# Substitutions in a minibinder against aminoglycoside N(6')-acetyltransferase

A loop phenylalanine, ringed by binder side chains in the starting model, marked this site on the target, an aminoglycoside N(6')-acetyltransferase from Pseudomonadota. The site also held several aspartates and an aromatic patch, and the binder was a helical protein of 75 residues. All structures and binding outcomes here were predicted by computer, and none was measured.

Target sequence: MFEFEKLKKHHIETVFSWLAEPHMLEFWDNSQEHKDDIISFVNGRTTPSNYFSGIVSYWIGSINTNPCCFILTSPLTPDDICPQILADHRSTTGMTYCIDFGIGNKAFLGKGYASGALREFINFFRNSIDPTADTFFIDPDDNNPRAQHVYAKAGFKTVGDYIMDRGVFEGQKTCLMVQTF

Starting binder: SEEELKKKREELLKKLEELLKKGGKESLEEFFKLFKEVVKSGPTEEEKKQLYKIYKKFRRRNRFAWKELMKIVEL

A model of the two together, with the target as the first chain:
Amino acid sequence: MFEFEKLKKHHIETVFSWLAEPHMLEFWDNSQEHKDDIISFVNGRTTPSNYFSGIVSYWIGSINTNPCCFILTSPLTPDDICPQILADHRSTTGMTYCIDFGIGNKAFLGKGYASGALREFINFFRNSIDPTADTFFIDPDDNNPRAQHVYAKAGFKTVGDYIMDRGVFEGQKTCLMVQTF
Amino acid sequence: SEEELKKKREELLKKLEELLKKGGKESLEEFFKLFKEVVKSGPTEEEKKQLYKIYKKFRRRNRFAWKELMKIVEL
Repeated sequence: MFEFEKLKKHHIETVFSWLAEPHMLEFWDNSQEHKDDIISFVNGRTTPSNYFSGIVSYWIGSINTNPCCFILTSPLTPDDICPQILADHRSTTGMTYCIDFGIGNKAFLGKGYASGALREFINFFRNSIDPTADTFFIDPDDNNPRAQHVYAKAGFKTVGDYIMDRGVFEGQKTCLMVQTF
Repeated sequence: SEEELKKKREELLKKLEELLKKGGKESLEEFFKLFKEVVKSGPTEEEKKQLYKIYKKFRRRNRFAWKELMKIVEL
């Protein structure tokens, strides 16, 4: 049974221990600045995150009451300036959200829970948090093909798989995954 | 000289990482300024790879303000 909730003060010790784990350190920032933003969130900040330069909410997911995963949601509003690939795929009928997802509890790594947890979080978010959310973006690290596989099983599809054709990053491949409802 | 430009770019790349971690409007404005300075100074292929890592971190953390960075990236 998957359960999700906004991060609260009593989750802080757990989340900070997860961020310090080797598997999280590979892709997640364990700086004091990030930790301060998490503390600010659980203390009820109502302004955009200074650390992220935008609105970000933190969530924790549990499997059979055992804390398991750490999730960030960031709305992408029509007024937000974004690259053309995001603009082309963001919702025209509702809200678009960017997701960051990670299994924090190493006891759940490599056991097939990640795709189900991500899928169920999106169901929870759409049913209980924002019923107008109909488009979700996730941006796997280029060095993490397992994450791309997990996200595909959760219902995301690759839309940004192209080679940049000019500029300082000419020849770089971009990967963006989208799920629409 | 090329050696002097390379040392300057190394310092700028380090500063970009610091500004990205710090966040906020003032840090973001300085980030764009320094990012543009690196791009215009003719970075090596290795420096482009490092800059690309910084760009990806920016994308992840600043999904709401990419327009200025994309203008710079496409120079």

Each candidate was made from, and compared with, the parent sequence, meaning the best design up to that point. All substitutions were in the binder.

## 1. Met70Tyr

Met70, in helix 4, rested against target Pro83. Tyrosine was predicted to be tolerated, and the parent sequence stayed. The new ring found no lasting partner, suggesting that the methionine contact contributed little.

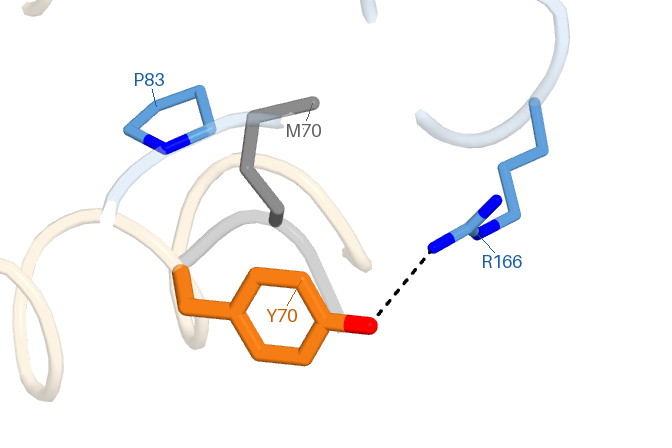
Met70Tyr near target Pro83 and Arg166, with the old side chain gray, the new one orange and target residues blue. In every panel, a dashed line is a polar contact in that particular model; the text goes by what most predictions agree on, which may be fewer bonds.

## 2. Val73Ala

Val73, in helix 4, touched target Phe169 and shared a backbone hydrogen bond with target Val168. Computed binding held level with alanine, which was not kept. Ala73 only grazed target Arg166 and Phe169, and binder Tyr52 lost its hydrogen bond to the target Lys173 backbone, so these interactions seemed dispensable here.

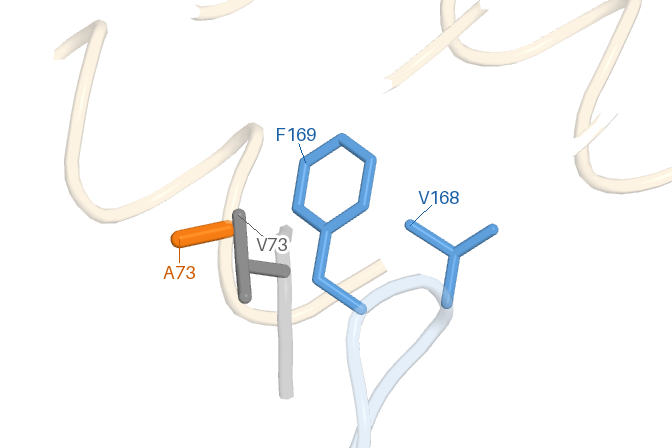
Val73Ala beside target Val168 and Phe169.

## 3. Tyr55Ile+Arg63Gln

Tyr55, in helix 3, lay against target Met164 and Phe169, while loop residue Arg63 touched target Cys98 and formed a salt bridge with Asp100. The candidate was predicted to bind more weakly. It could not be placed reliably on the target. Losing the aromatic ring, the charge or both may have been responsible.

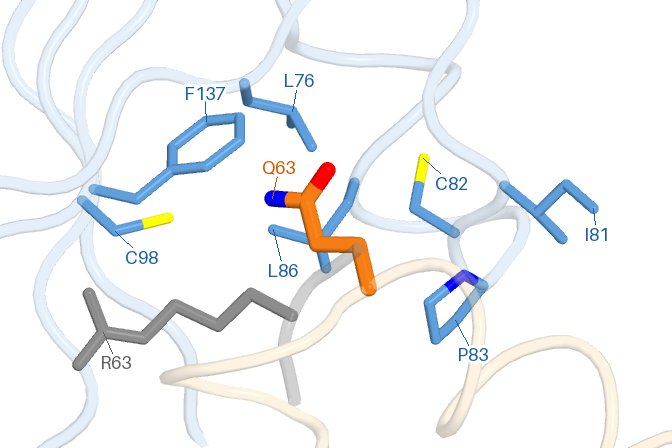
Arg63Gln, laid onto the earlier design's pose, near target Leu76, Cys98 and Phe137.

## 4. Lys56Val

Lys56, in helix 3, formed a salt bridge with target Asp142. Valine was computed to be neutral and was not adopted. It scarcely reached Asp142, but binder Tyr52 gained a hydrogen bond to that aspartate, perhaps compensating.

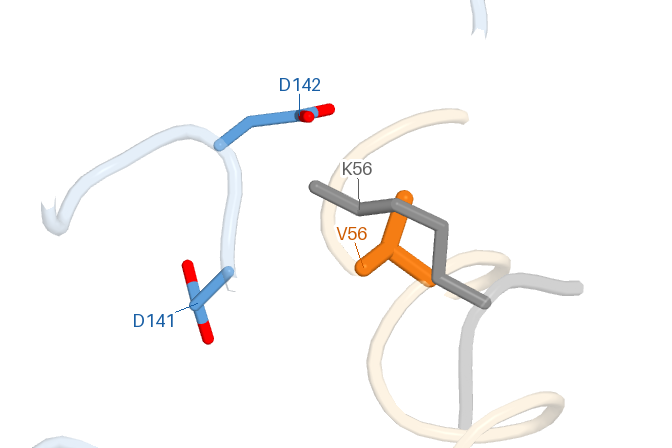
Lys56Val beside target Asp141 and Asp142.

## 5. Val39Phe+Arg61Leu

Val39, in helix 2, touched target Val168, and Arg61, in helix 3, lay against target Tyr51 and Phe52. Computed binding went down, and no dependable binding geometry emerged. Phenylalanine may have crowded the target loop, or leucine may have suited the aromatic rings less than arginine's flat, charged tip did.

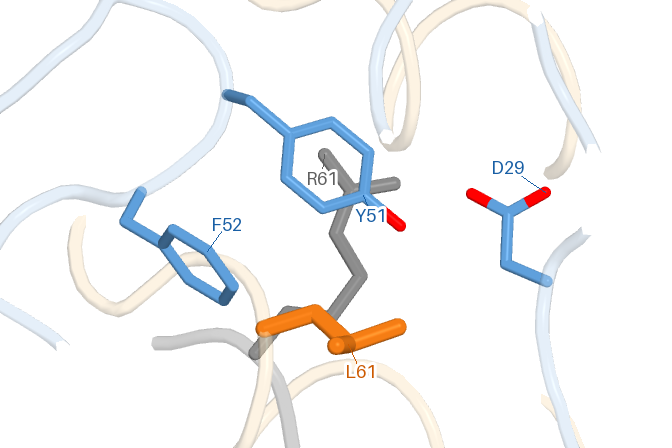
Arg61Leu near target Asp29, Tyr51 and Phe52.

## 6. Arg59Asn

Arg59, in helix 3, paired with target Asp139. The substitution was predicted to be damaging and left the binder's placement uncertain. Asparagine, short and neutral, probably could not replace the salt bridge.

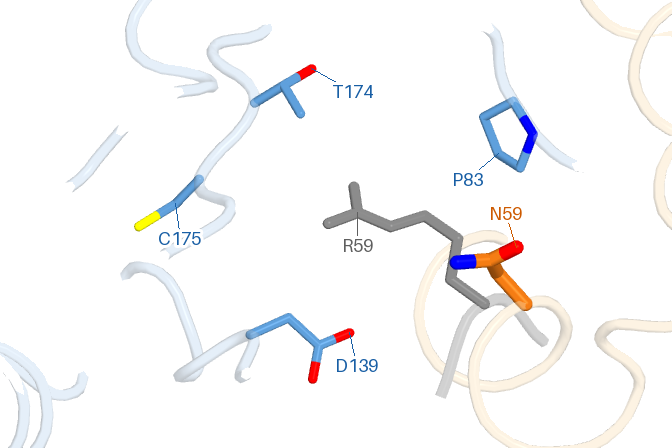
Arg59Asn near target Pro83, Asp139 and Thr174.

## 7. Asn62Asp

Asn62, in the loop after helix 3, hydrogen-bonded to target Ser53. Aspartate was computed to be unfavorable, with the complex too uncertain to assign contacts. Since the two side chains have similar shapes, the likely cause was an added negative charge at an already acidic site.

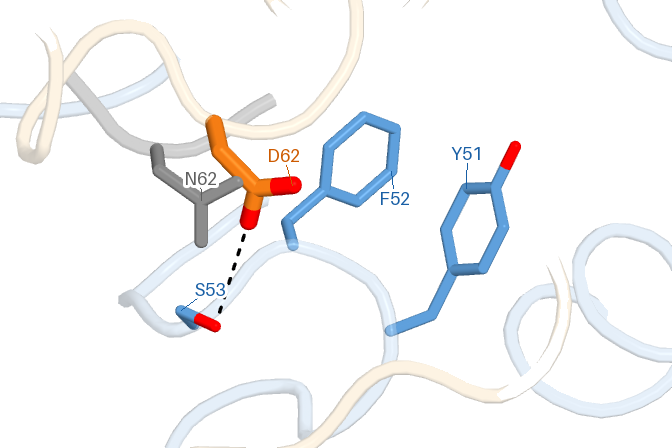
Asn62Asp beside target Tyr51, Phe52 and Ser53.

## 8. Phe35Trp+Lys48Arg

Phe35, in helix 2, met target Phe169, and Lys48, in helix 3, met target Val168. The pair was predicted to be tolerated but was not carried forward. Each new residue kept the same partner, so the extra bulk apparently fitted without adding much.

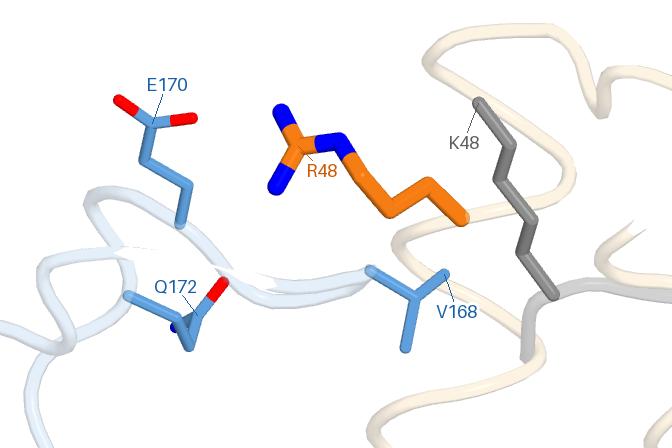
Lys48Arg near target Val168, Glu170 and Gln172.

## 9. Tyr52Trp+Glu74Asn

Tyr52, in helix 3, touched target Phe169 and Gln172 and hydrogen-bonded to the Lys173 backbone. Glu74, in helix 4, formed a salt bridge with target Arg166. Computed binding hardly moved, and the parent sequence stood. Trp52 lost the hydrogen bond but added target Met164 to its contacts, while Asn74 only brushed Arg166. Broader packing may have offset the polar losses.

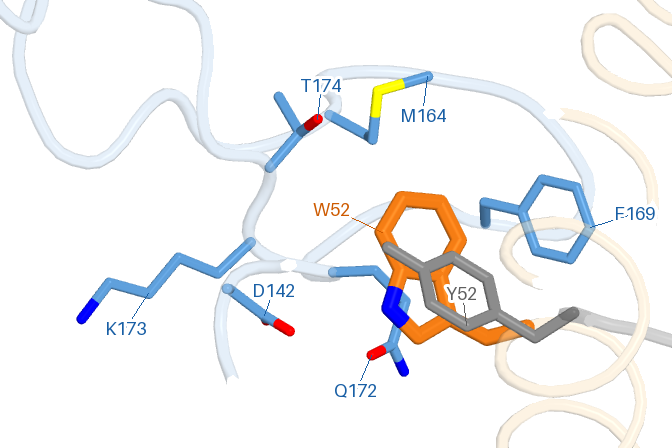
Tyr52Trp among target Met164, Phe169, Gln172 and Lys173.

## 10. Tyr55Met+Arg61Val

In helix 3, Tyr55 contacted target Met164 and Phe169, and Arg61 contacted target Tyr51 and Phe52. This candidate was predicted to bind more weakly, and its position on the target was unresolved. Both substitutions removed flat groups suited to aromatic neighbors, but neither position was ever changed alone, so the cost could not be assigned.

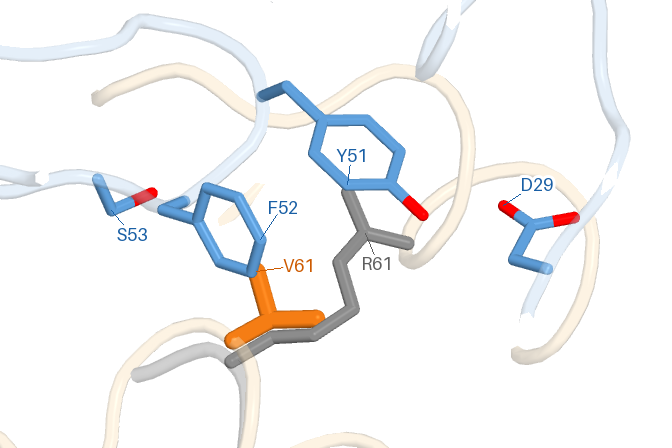
Arg61Val, laid onto the earlier design's pose, near target Tyr51, Phe52 and Ser53.

## 11. Arg60Tyr

Arg60, in helix 3, formed a salt bridge with target Asp100. Tyrosine was predicted to be advantageous, and this candidate became the parent sequence.

The ring settled among target Trp28, Asp29, His34, Phe52 and Leu72 and hydrogen-bonded to His34. The binder shifted: its Arg63 reached target Phe52, its Trp66 reached target Ile81, and its Tyr52 lost the bond to target Lys173. Filling this largely aromatic pocket was probably worth more than the salt bridge.

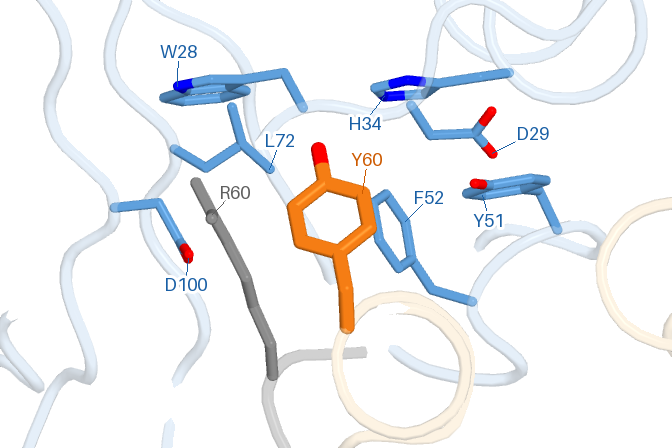
Arg60Tyr among target Trp28, His34, Phe52, Leu72 and Asp100.

## 12. Tyr60Arg+Trp66Tyr

Tyr60 occupied that pocket, and Trp66, in helix 4, covered target Ile81, Cys82, Pro83 and Leu86. Computed binding went down sharply, leaving no trustworthy model of the complex. Undoing the previous gain plausibly explained part of the drop, though tyrosine at position 66 may have added to it.

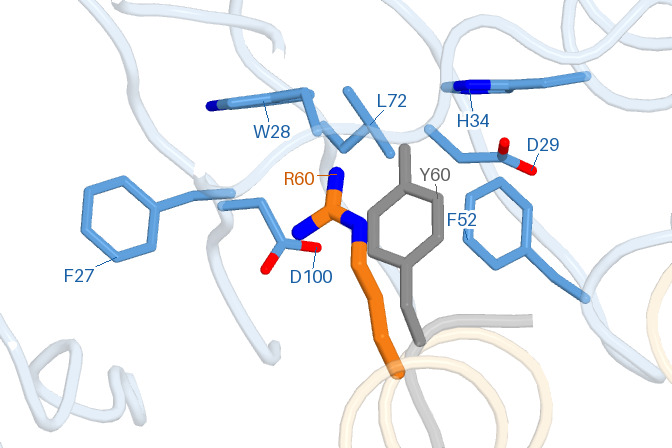
Tyr60Arg among target Trp28, His34, Phe52 and Asp100.

## 13. Asn62His+Trp66Met

In the current parent sequence, loop residue Asn62 had no stable partner, while Trp66 lay across target Ile81, Cys82, Pro83 and Leu86. The candidate was predicted to bind far more tightly, and both substitutions were carried forward.

His62 only skimmed target Tyr51, Phe52 and Ser53, and Met66 hardly reached target Cys82. Elsewhere in the binder, Arg59 gained a hydrogen bond to the target Cys82 backbone, Tyr55 gained contact with target Met164, and Phe64 with target Ser53. Binder Tyr60 and Met70 lost contact with target Asp29 and Pro83, respectively. A slimmer, flexible residue at 66 may have let its neighbors seat better, but neither substitution was tested alone.

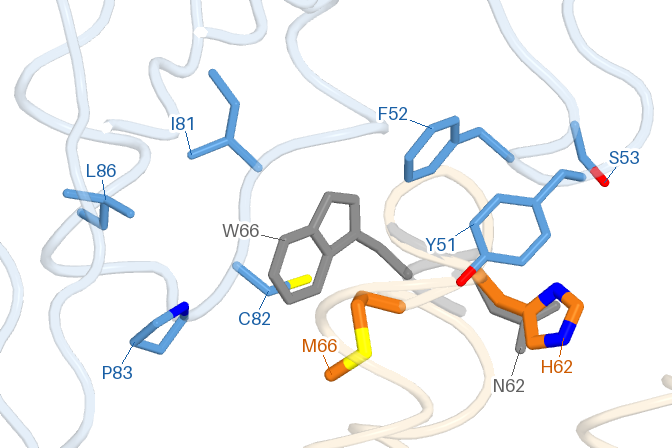
Asn62His+Trp66Met near target Tyr51, Phe52, Ser53, Cys82 and Pro83.

## 14. Leu51Asn

Leu51, in helix 3, pressed against target Phe169. Asparagine was computed to be strongly unfavorable. It made only glancing contact with the ring, and binder Lys48, Tyr55 and Arg59 lost their respective links to target Val168, Met164 and Cys82, although binder Phe64, Met66 and Met70 gained contacts. A polar amide probably disrupted the hydrophobic cluster around Phe169.

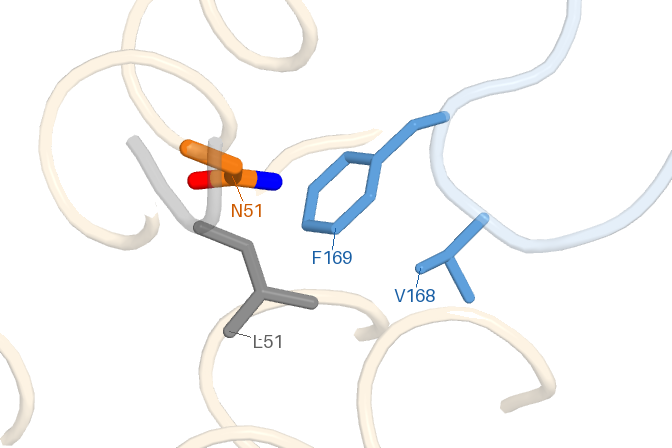
Leu51Asn beside target Val168 and Phe169.

## 15. Val73Ile

Val73 still touched target Phe169 and bonded to the target Val168 backbone. With isoleucine, computed binding went down. Both interactions survived and binder Lys67 gained packing against target Asp79, so the contacts did not explain the decline.

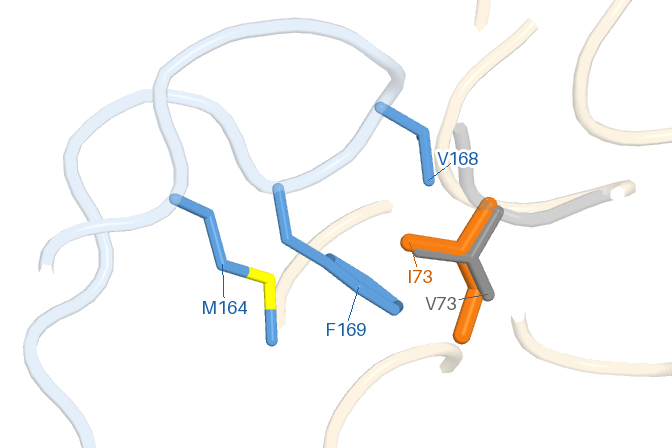
Val73Ile near target Met164, Val168 and Phe169.

## 16. Arg59His

Arg59 now linked target Asp139 with the target Cys82 backbone. Histidine was predicted to be severely damaging. It touched Asp139 but made neither the salt bridge nor the hydrogen bond, while binder Lys67 gained packing against target Asp79. As with asparagine, the likely deficit was arginine's reach and dependable positive charge.

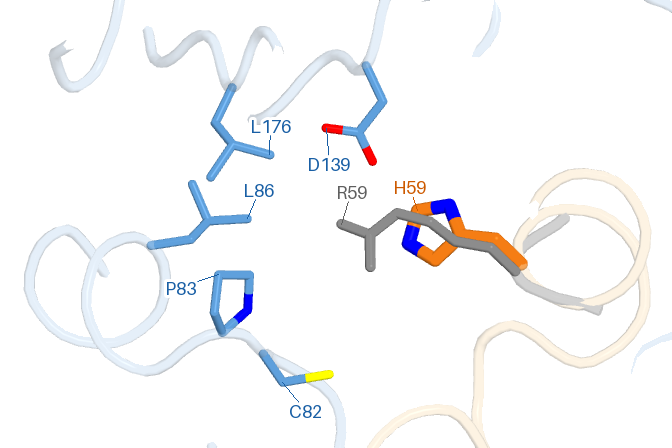
Arg59His near target Cys82, Pro83 and Asp139.

## The resulting design and what the site favored

Candidate 13 was the best overall. It carried Arg60Tyr+Asn62His+Trp66Met and was predicted to bind far more tightly than the starting binder.

Final binder: SEEELKKKREELLKKLEELLKKGGKESLEEFFKLFKEVVKSGPTEEEKKQLYKIYKKFRYRHRFAMKELMKIVEL

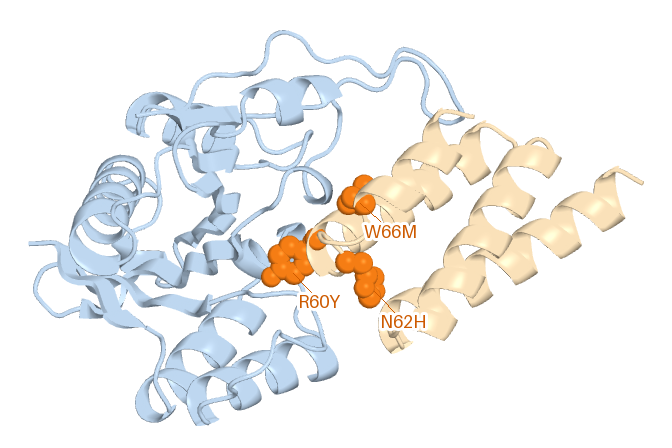
The final complex, with the target pale blue, the binder pale orange and the side chains changed from the start as orange spheres.

The predictions most clearly favored three side chains on binder helix 3: leucine at 51 against target Phe169, arginine at 59 between target Asp139 and Cys82, and tyrosine at 60 beside target His34, Phe52 and Leu72. They also favored histidine at 62 with methionine at 66, as a pair. Support for keeping binder Val39, Tyr55, Arg61 and Arg63, the last paired with target Asp100, came only from double substitutions. Positions 35, 48, 52, 56, 70 and 74 accepted the changes tried, without predicted gain.

The predictions argued against a polar residue at 51, a shorter side chain at 59, a negative charge at 62 and isoleucine at 73. Overall, they favored hydrophobic and aromatic side chains against the target's rings, with long, positively charged ones reaching its Asp139 and Asp100.